User: The target is the DUF1492 domain-containing protein from Catenibacterium mitsuokai.
Target sequence: MSRVKEQLENYRFLKERVEYLENRLVNVKAISYSSYGSTGIPKTKQDLILEKDELIKEMDETRRLVYSIKDTKLRCILCYRYLDGMTIEQVADEMNYSAHHVWKMLRDALSELENAHKCT
Starting antibody Fv, numbered sequentially along each chain: VH: EVQLVESGAEVKKPGASVKVSCKASGYNLTKALITWVRQAPGQGLEWMGWINLSTGRTNYAQRLQGRVTMTTDTSTSTAYMELRSLRSDDTAVYYCARNVPVSAIGFTDALDPWGQGTLVTVSS VL: DIQMTQSPSSLSASVGDRVTITCRASQSIDIPLNWYQQKPGKAPKLLISAASSLQSGVPSRFSGSGSGTDFTLTISSLQPDDFATYYCQQSLNSPWTFGQGTKLEIK

Co-folded model of the target and the binder:
């Protein structure tokens, strides 16, 4: 699987993990007594912040990849599908296209992304 | 964790209407696509249609067109399916299910989770 | 509309057997093909998506393969918990049509 496809595949999991970490950080009681840090004891507040920041950087890389598409319609369809996590029918409804047309556009958009980033 | 909880079983006479509810538990459905599927006793699964909760738009199975209405109440995170002019062959378990992307790369969506089902019995 | 035809309609098998269920689409659908398991009195449960992707928590004895028009669900070593009805379903186009189901019974 190409690096492009892997980045797109992972985005929603990164988003879910970040949301989980943000909830954990709001609930400081759940992490405040685990300050030992080196023996398999639950992560400190600082460790959770560092993990969140690294995941956000990874999400930013994926957003930049999607934003690199010049065609506005292909860029929008990638955003709806991979960044917003919409189903094909939802994307079709948002853009006033048939589901089949959305499917073809997604295939074209992925092909364009892969071709643009193959030489790395 | 998302759960879909449907309204209780109903017994109806031919010609009546039924309205089944599907409430999301522990999650907001404001941007969900909800599909309704029914299953007659001892039979397979029949796609009825979907409603896009963010836009209110619907897509119904052709054979149900004119008899079915799907609606939403976003304030309670509840989807509704109403079937009118009931006939005995509308006796079935009615499921709601959430449409989700199941692969971020692929174009594949699926139904997950499903509600527990609502038995609607139509008898004269 | 895309019609989905499953084979066989019912199947008797023993614990430990290798079981294969097939699904044929009336026109090519590439890979948007899902498999669901349904036990009596329960809602269907998603097992496999995109022809071959195993859902979280589904035992590794389940596998799926195929693309285009011909698809297969395989259980490598049947367990007592696997007795159920299995449905394939295409999600390429509305209406999202299901196969008629395959009832798997213990012998």
């Amino acid at each position: 699987m190409s690096r492009v496809k892997e980045q797109l595949e992972n985005y929603r999991f990164l988003k879910e993990r970040v949301e989980y970490l943000e909830n954990r950080l709001v609930n400081v009681k759940a992490i405040s007594y685990s300050s030992y840090g080196s023996t398999g004891i639950p992560k400190t507040k600082q460790d959770l912040i560092l993990e969140k920041d690294e995941l956000i950087k990874e999400m930013d890389e994926t957003r930049r990849l999607v934003y690199s598409i010049k065609d506005t319609k292909l860029r929008c369809i990638l955003c709806y599908r991979y960044l917003d996590g919409m189903t094909i029918e939802q994307v079709a409804d948002e853009m006033n296209y048939s589901a089949h047309h959305v499917w073809k556009m997604l295939r074209d958009a992925l092909s364009e992304l892969e071709n643009a980033h193959k030489c790395t | 964790e998302v759960q879909l909880v449907e309204s209780g079983a109903e017994v109806k006479k031919p010609g009546a209407s039924v309205k089944v509810s599907c409430k999301a538990s522990g999650y907001n459905l404001t941007k969900a696509l909800i599909t309704w599927v029914r299953q007659a006793p001892g039979q397979g699964l029949e796609w009825m249609g979907w409603i896009n909760l963010s836009t209110g738009r619907t897509n119904y199975a052709q054979r149900l067109q004119g008899r079915v209405t799907m609606t939403t109440d976003t304030s309670t995170s509840t989807a509704y399916m109403e079937l009118r002019s009931l006939r005995s062959d509308d006796t079935a378990v009615y499921y709601c299910a959430r449409n989700v992307p199941v692969s971020a790369i692929g174009f594949t969506d699926a139904l997950d989770p499903w509600g527990q089902g609502t038995l609607v019995t139509v008898s004269s | 509309d895309i019609q989905m035809t499953q084979s066989p309609s019912s199947l008797s098998a023993s614990v430990g057997d290798r079981v294969t269920i097939t699904c044929r689409a009336s026109q090519s659908i590439d890979i948007p093909l899902n498999w669901y398991q349904q036990k009596p009195g329960k809602a269907p449960k998603l097992l496999i998506s995109a022809a071959s992707s195993l859902q979280s928590g589904v035992p590794s004895r389940f596998s799926g393969s195929g693309s285009g028009t011909d698809f297969t669900l395989t259980i490598s070593s049947l367990q007592p918990d696997d007795f159920a009805t299995y449905y394939c379903q295409q999600s390429l186009n509305s209406p999202w049509t299901f196969g008629q189901g395959t009832k798997l019974e213990i012998k």

Expert: Every structure and binding outcome here is a prediction, not a measurement.

User: The first trial is H:L33→G. This heavy-chain leucine in CDR-H1 rests against the target's E89 and Q90 (target residues take no prefix). Is the variant predicted to bind more strongly or more weakly than the starting design?

Expert: Much more weakly, so the start remains the incumbent. No reliable binding arrangement emerges. Glycine probably leaves a gap where leucine covered those helical residues, and it may also loosen the loop.

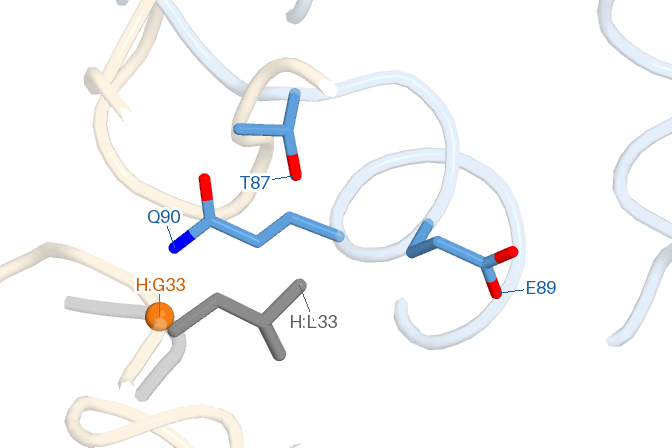
H:L33→G, overlaid on the incumbent's pose near T87, E89 and Q90, with the old side chain gray, the new one orange and target residues blue. Dashes in these pictures mark polar contacts in a single prediction; the text goes by what most predictions agree on, which may be fewer bonds.

User: H:F107, in CDR-H3, sits against W103, L106, R107 and L110. Would H:F107→W be expected to lose grip on the target?

Expert: Yes, its predicted grip loosens sharply, and its placement becomes uncertain. This largely hydrophobic patch may lack room for tryptophan's double ring.

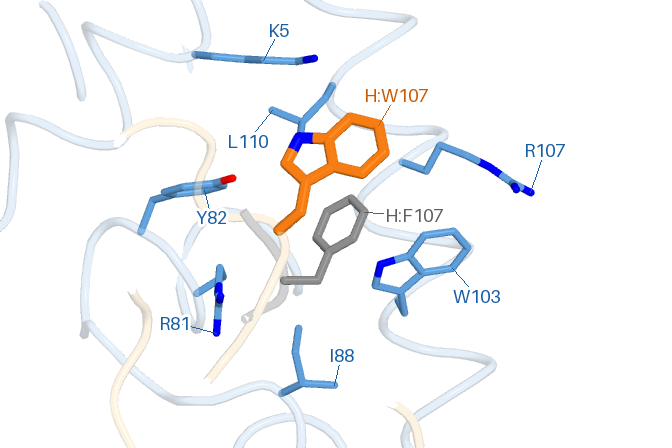
H:F107→W with the target's R81, I88, W103, R107 and L110.

User: H:R57, in CDR-H2, lies against D93 and forms a salt bridge with it. What's H:R57→Q likely to do to binding?

Expert: Likely diminish it greatly. The model finds no dependable docking. Glutamine is shorter and neutral, so it presumably cannot replace the charge pairing.

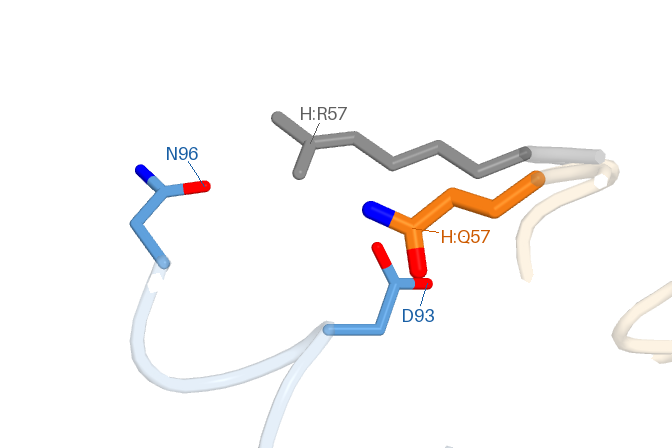
H:R57→Q, overlaid on the incumbent's pose beside D93 and N96.

User: H:A32, in CDR-H1, only grazes Q90. Is H:A32→I likely to make the binder stickier?

Expert: No, likely less sticky, with no settled pose. So faint a contact explains little, though a branched side chain might disturb the loop beside H:L33.

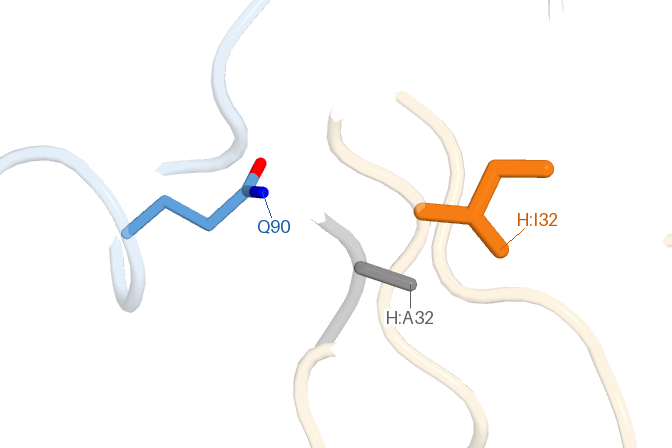
H:A32→I next to the target's Q90.

User: Back to H:R57 and its salt bridge with D93. Rank H:R57→W against the incumbent: which is predicted to bind more strongly?

Expert: The incumbent, by a wide margin. The variant cannot be placed with confidence. Neither a polar amide nor a large aromatic ring substitutes for arginine, which suggests that its charge and reach matter.

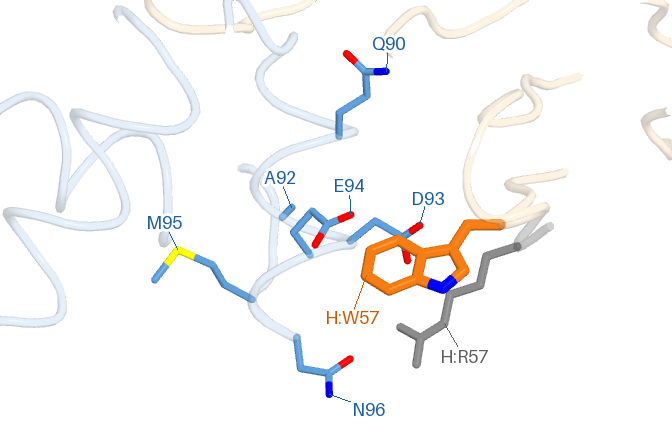
H:R57→W, overlaid on the incumbent's pose near Q90, D93, E94 and N96.

User: H:A104, in CDR-H3, touches E9 and hydrogen-bonds to it through the backbone. Is H:A104→E a predicted gain in affinity?

Expert: No, modelled affinity drops steeply, and no trustworthy pose remains. A carboxylate this close to E9 would probably be repelled.

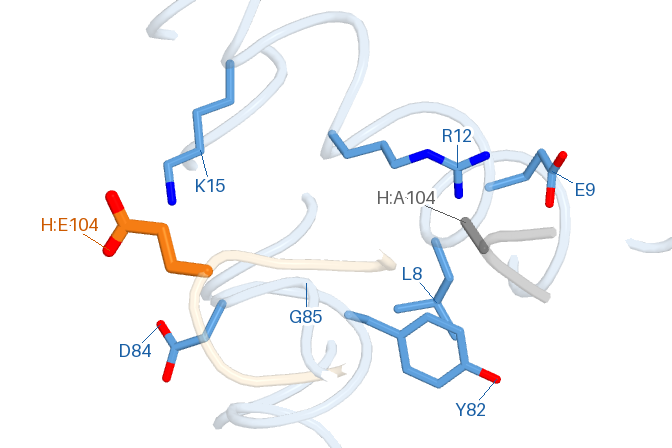
H:A104→E, overlaid on the incumbent's pose near E9, R12 and Y82.

User: In the light chain's CDR-L3, L:W96 just brushes E89. Is the L:W96→Y variant a stronger or weaker binder in the model?

Expert: Stronger in the model, and it becomes the incumbent. Tyrosine leans against E89 and hydrogen-bonds to it, while L:S94 loses its bond to E89 and H:P101 its contact with T87. The hydroxyl at the ring's tip probably reaches the carboxylate better than tryptophan's ring nitrogen can.

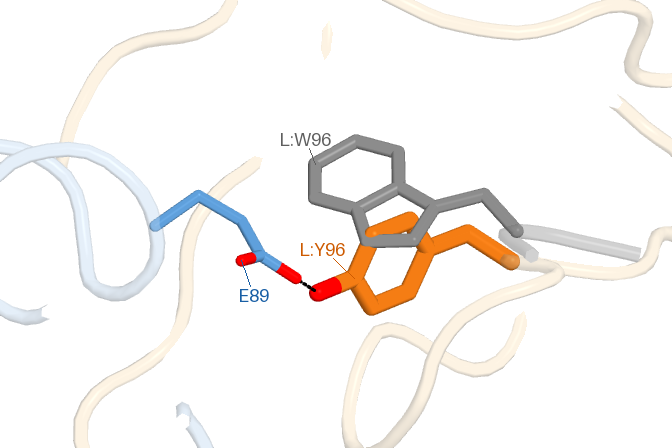
L:W96→Y beside the target's E89.

User: H:A104 now touches Y82 as well as E9, and keeps its backbone bond to E9. Would H:A104→V be expected to lose grip?

Expert: No, its predicted grip stays about the same, so the incumbent stands. Valine keeps those contacts, although H:S103 loses its hydrogen bond to E9. A modest, uncharged side chain seems to fit without adding anything.

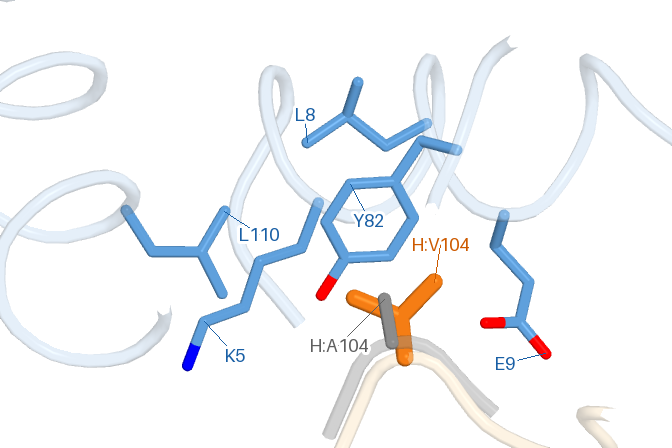
H:A104→V among K5, L8, E9, Y82 and L110.

User: H:L33 still rests against E89 and Q90. What's H:L33→K likely to do to binding?

Expert: Likely diminish it severely, with no credible docking. Lysine might seem a natural partner for E89, but this spot probably needs well-fitted nonpolar bulk, and partly burying a charge is costly.

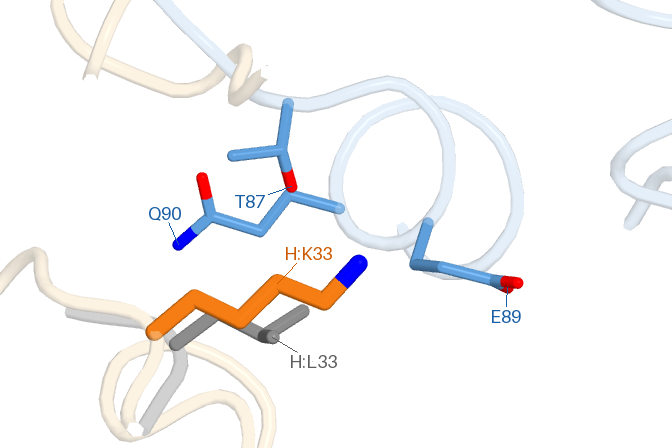
H:L33→K, overlaid on the incumbent's pose near T87, E89 and Q90.

User: H:S103, in CDR-H3, hydrogen-bonds to E9. Is H:S103→Y likely to make the binder stickier?

Expert: No, likely far less sticky, and the pose is unresolved. The H:A104→V variant lost this hydrogen bond at no evident cost, so crowding by the ring is the more plausible cause.

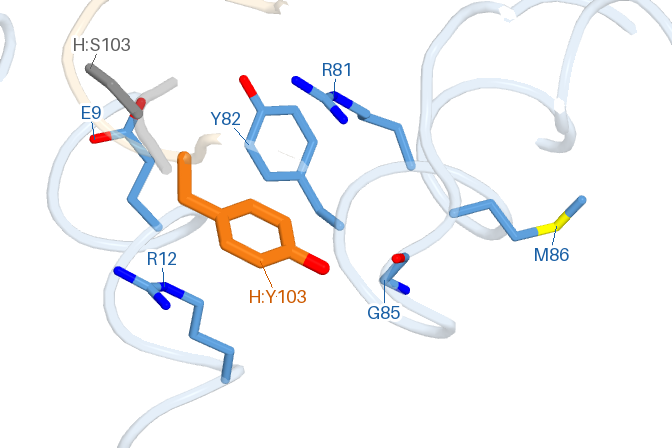
H:S103→Y with E9, R12, R81 and Y82.

User: H:I105, also in CDR-H3, lies against M1. Which ranks higher for predicted binding, H:I105→Q or the incumbent?

Expert: The variant appears stronger and takes over as incumbent. Glutamine only skims M1 and E9, so the contacts don't explain the gain. A polar side chain may simply suit a position that looks exposed.

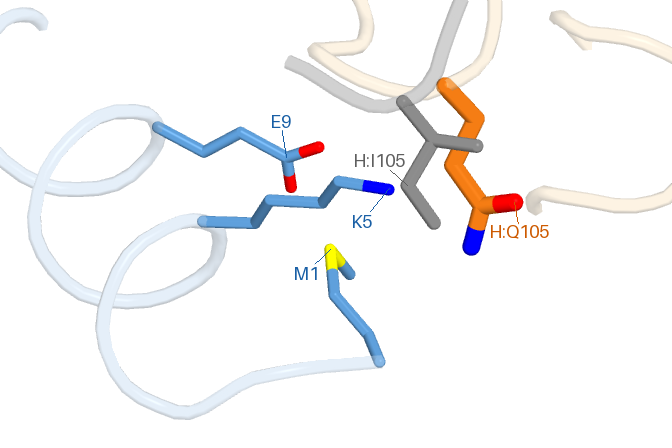
H:I105→Q near M1, K5 and E9.

User: Next is H:L33→I, again at the leucine against E89 and Q90. Does computed affinity improve?

Expert: No, computed affinity falls a long way. Isoleucine touches the same residues, so the contacts give no explanation. Branching right next to the backbone may strain the local fit.

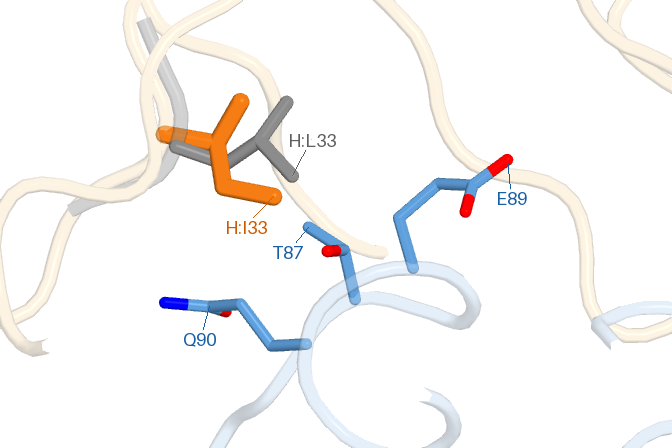
H:L33→I beside T87, E89 and Q90.

User: What about H:L33→F, facing the same E89 and Q90: a stronger or weaker binder in the model?

Expert: Neither; it is predicted to be about on par, and leucine stays. The ring keeps both contacts and reaches T87. Elsewhere, H:N52 meets Q90, H:V100 meets R12 and H:Q105 settles against M1, yet none of this brings a net gain. Like leucine, phenylalanine is nonpolar and branches farther from the backbone, which may be why it is tolerated.

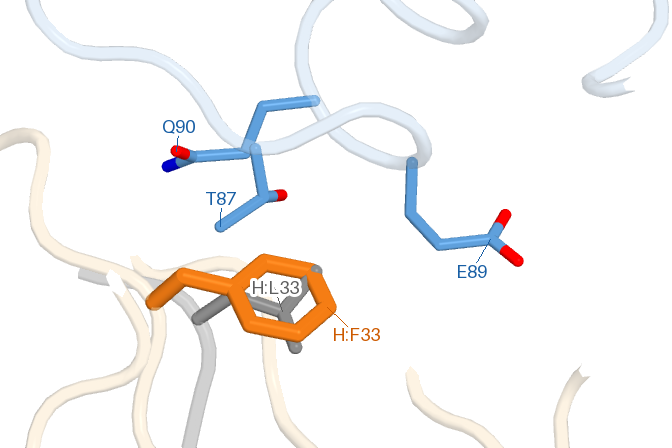
H:L33→F beside T87, E89 and Q90.

User: H:V102, in CDR-H3, makes only glancing contact with R12. Would H:V102→M be expected to lose grip?

Expert: Yes, its predicted grip loosens drastically. Methionine meets R12 just as faintly, and H:N99 loses contact with T87. That hardly accounts for so large a drop, but valine may help hold the loop's shape.

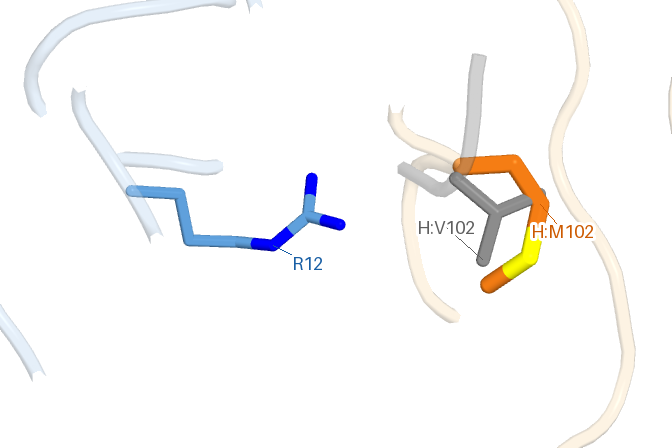
H:V102→M near the target's R12.

User: H:Y27, in CDR-H1, lies against E19, and L:S94, in CDR-L3, now only grazes E89. What's H:Y27→G + L:S94→G likely to do to binding?

Expert: Likely diminish it, so both edits are dropped. H:G27 has no lasting target contact, while L:G94 still grazes E89. H:P101 trades M86 for T87, H:N99 loses T87, and L:P32 gains W103. The missing ring or more flexible loops could be responsible, but the edits' effects cannot be separated.

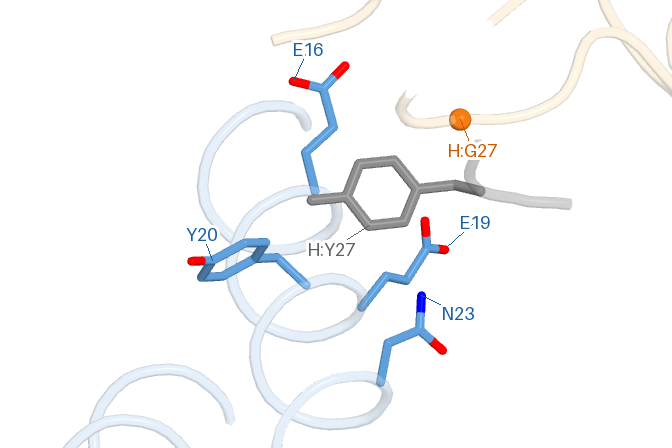
H:Y27→G with the target's E16, E19, Y20 and N23.

User: H:A104 now touches K5, E9 and Y82, with a backbone bond to E9. H:F107 sits against W103, L106, R107 and L110, with a backbone bond to R81. Is H:A104→G + H:F107→I likely to make the binder stickier?

Expert: Yes, likely stickier, and both edits join the incumbent. H:G104 gives up alanine's contacts for a backbone hydrogen bond to K5, and H:G106 forms one too. H:I107 keeps the hydrophobic patch, adds I88 and switches its backbone bond from R81 to W103, while H:P101 regains T87. Glycine may let the loop turn toward K5 as the smaller isoleucine settles in, but neither edit can be credited alone.

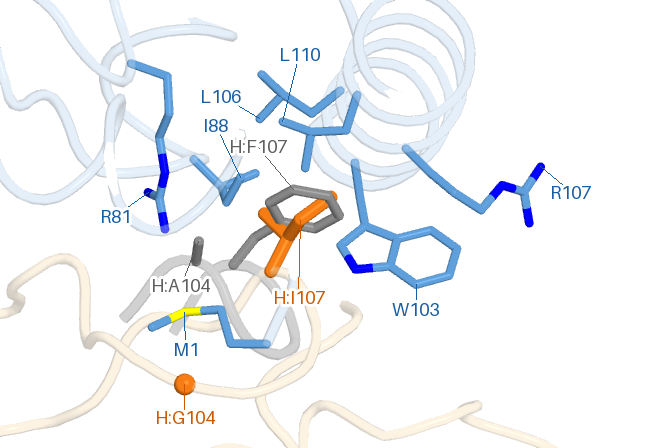
H:A104→G + H:F107→I with R81, I88, W103, L106, R107 and L110.

User: Which design comes out best overall?

Expert: The one carrying L:W96→Y + H:I105→Q + H:A104→G + H:F107→I. It is predicted to bind far better than the start, although its modelled interface is only moderately confident.
Final sequence: VH: EVQLVESGAEVKKPGASVKVSCKASGYNLTKALITWVRQAPGQGLEWMGWINLSTGRTNYAQRLQGRVTMTTDTSTSTAYMELRSLRSDDTAVYYCARNVPVSGQGITDALDPWGQGTLVTVSS VL: DIQMTQSPSSLSASVGDRVTITCRASQSIDIPLNWYQQKPGKAPKLLISAASSLQSGVPSRFSGSGSGTDFTLTISSLQPDDFATYYCQQSLNSPYTFGQGTKLEIK

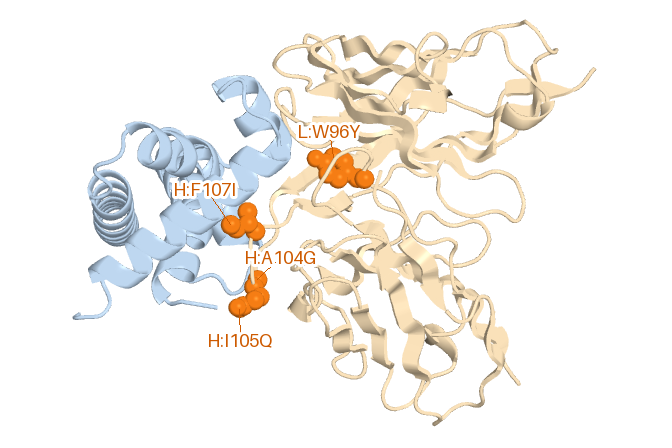
The whole final complex, with the target pale blue, the binder pale orange and side chains that differ from the start as orange spheres.

User: What does this target want from a binder?

Expert: The predictions favor close complementarity to the helix bearing E89, Q90 and D93. That means leucine or phenylalanine at H:33, tyrosine at L:96 to hydrogen-bond with E89, and arginine at H:57 to pair with D93. H:K31, H:W50, H:N52 and H:T55 also contact this helix, though they are untested.

They also favor a hydrophobic residue at H:107, smaller than tryptophan, against I88, W103, L106, R107 and L110. The best design has isoleucine there, together with glycine at H:104, whose backbone bonds to K5. Nearby, the models prefer valine at H:102, small serine at H:103 and polar glutamine at H:105. The unedited H:D109 forms a salt bridge with R81, and light-chain loops rest against H100 and W103.

The predictions argue against giving up H:R57, placing an acid at H:104 beside E9, and putting glycine, lysine or isoleucine at H:33. They also disfavor the larger side chains tried at H:32, H:102 and H:103, and the paired glycines at H:27 and L:94. Fit appears to matter more than added bulk or extra contacts.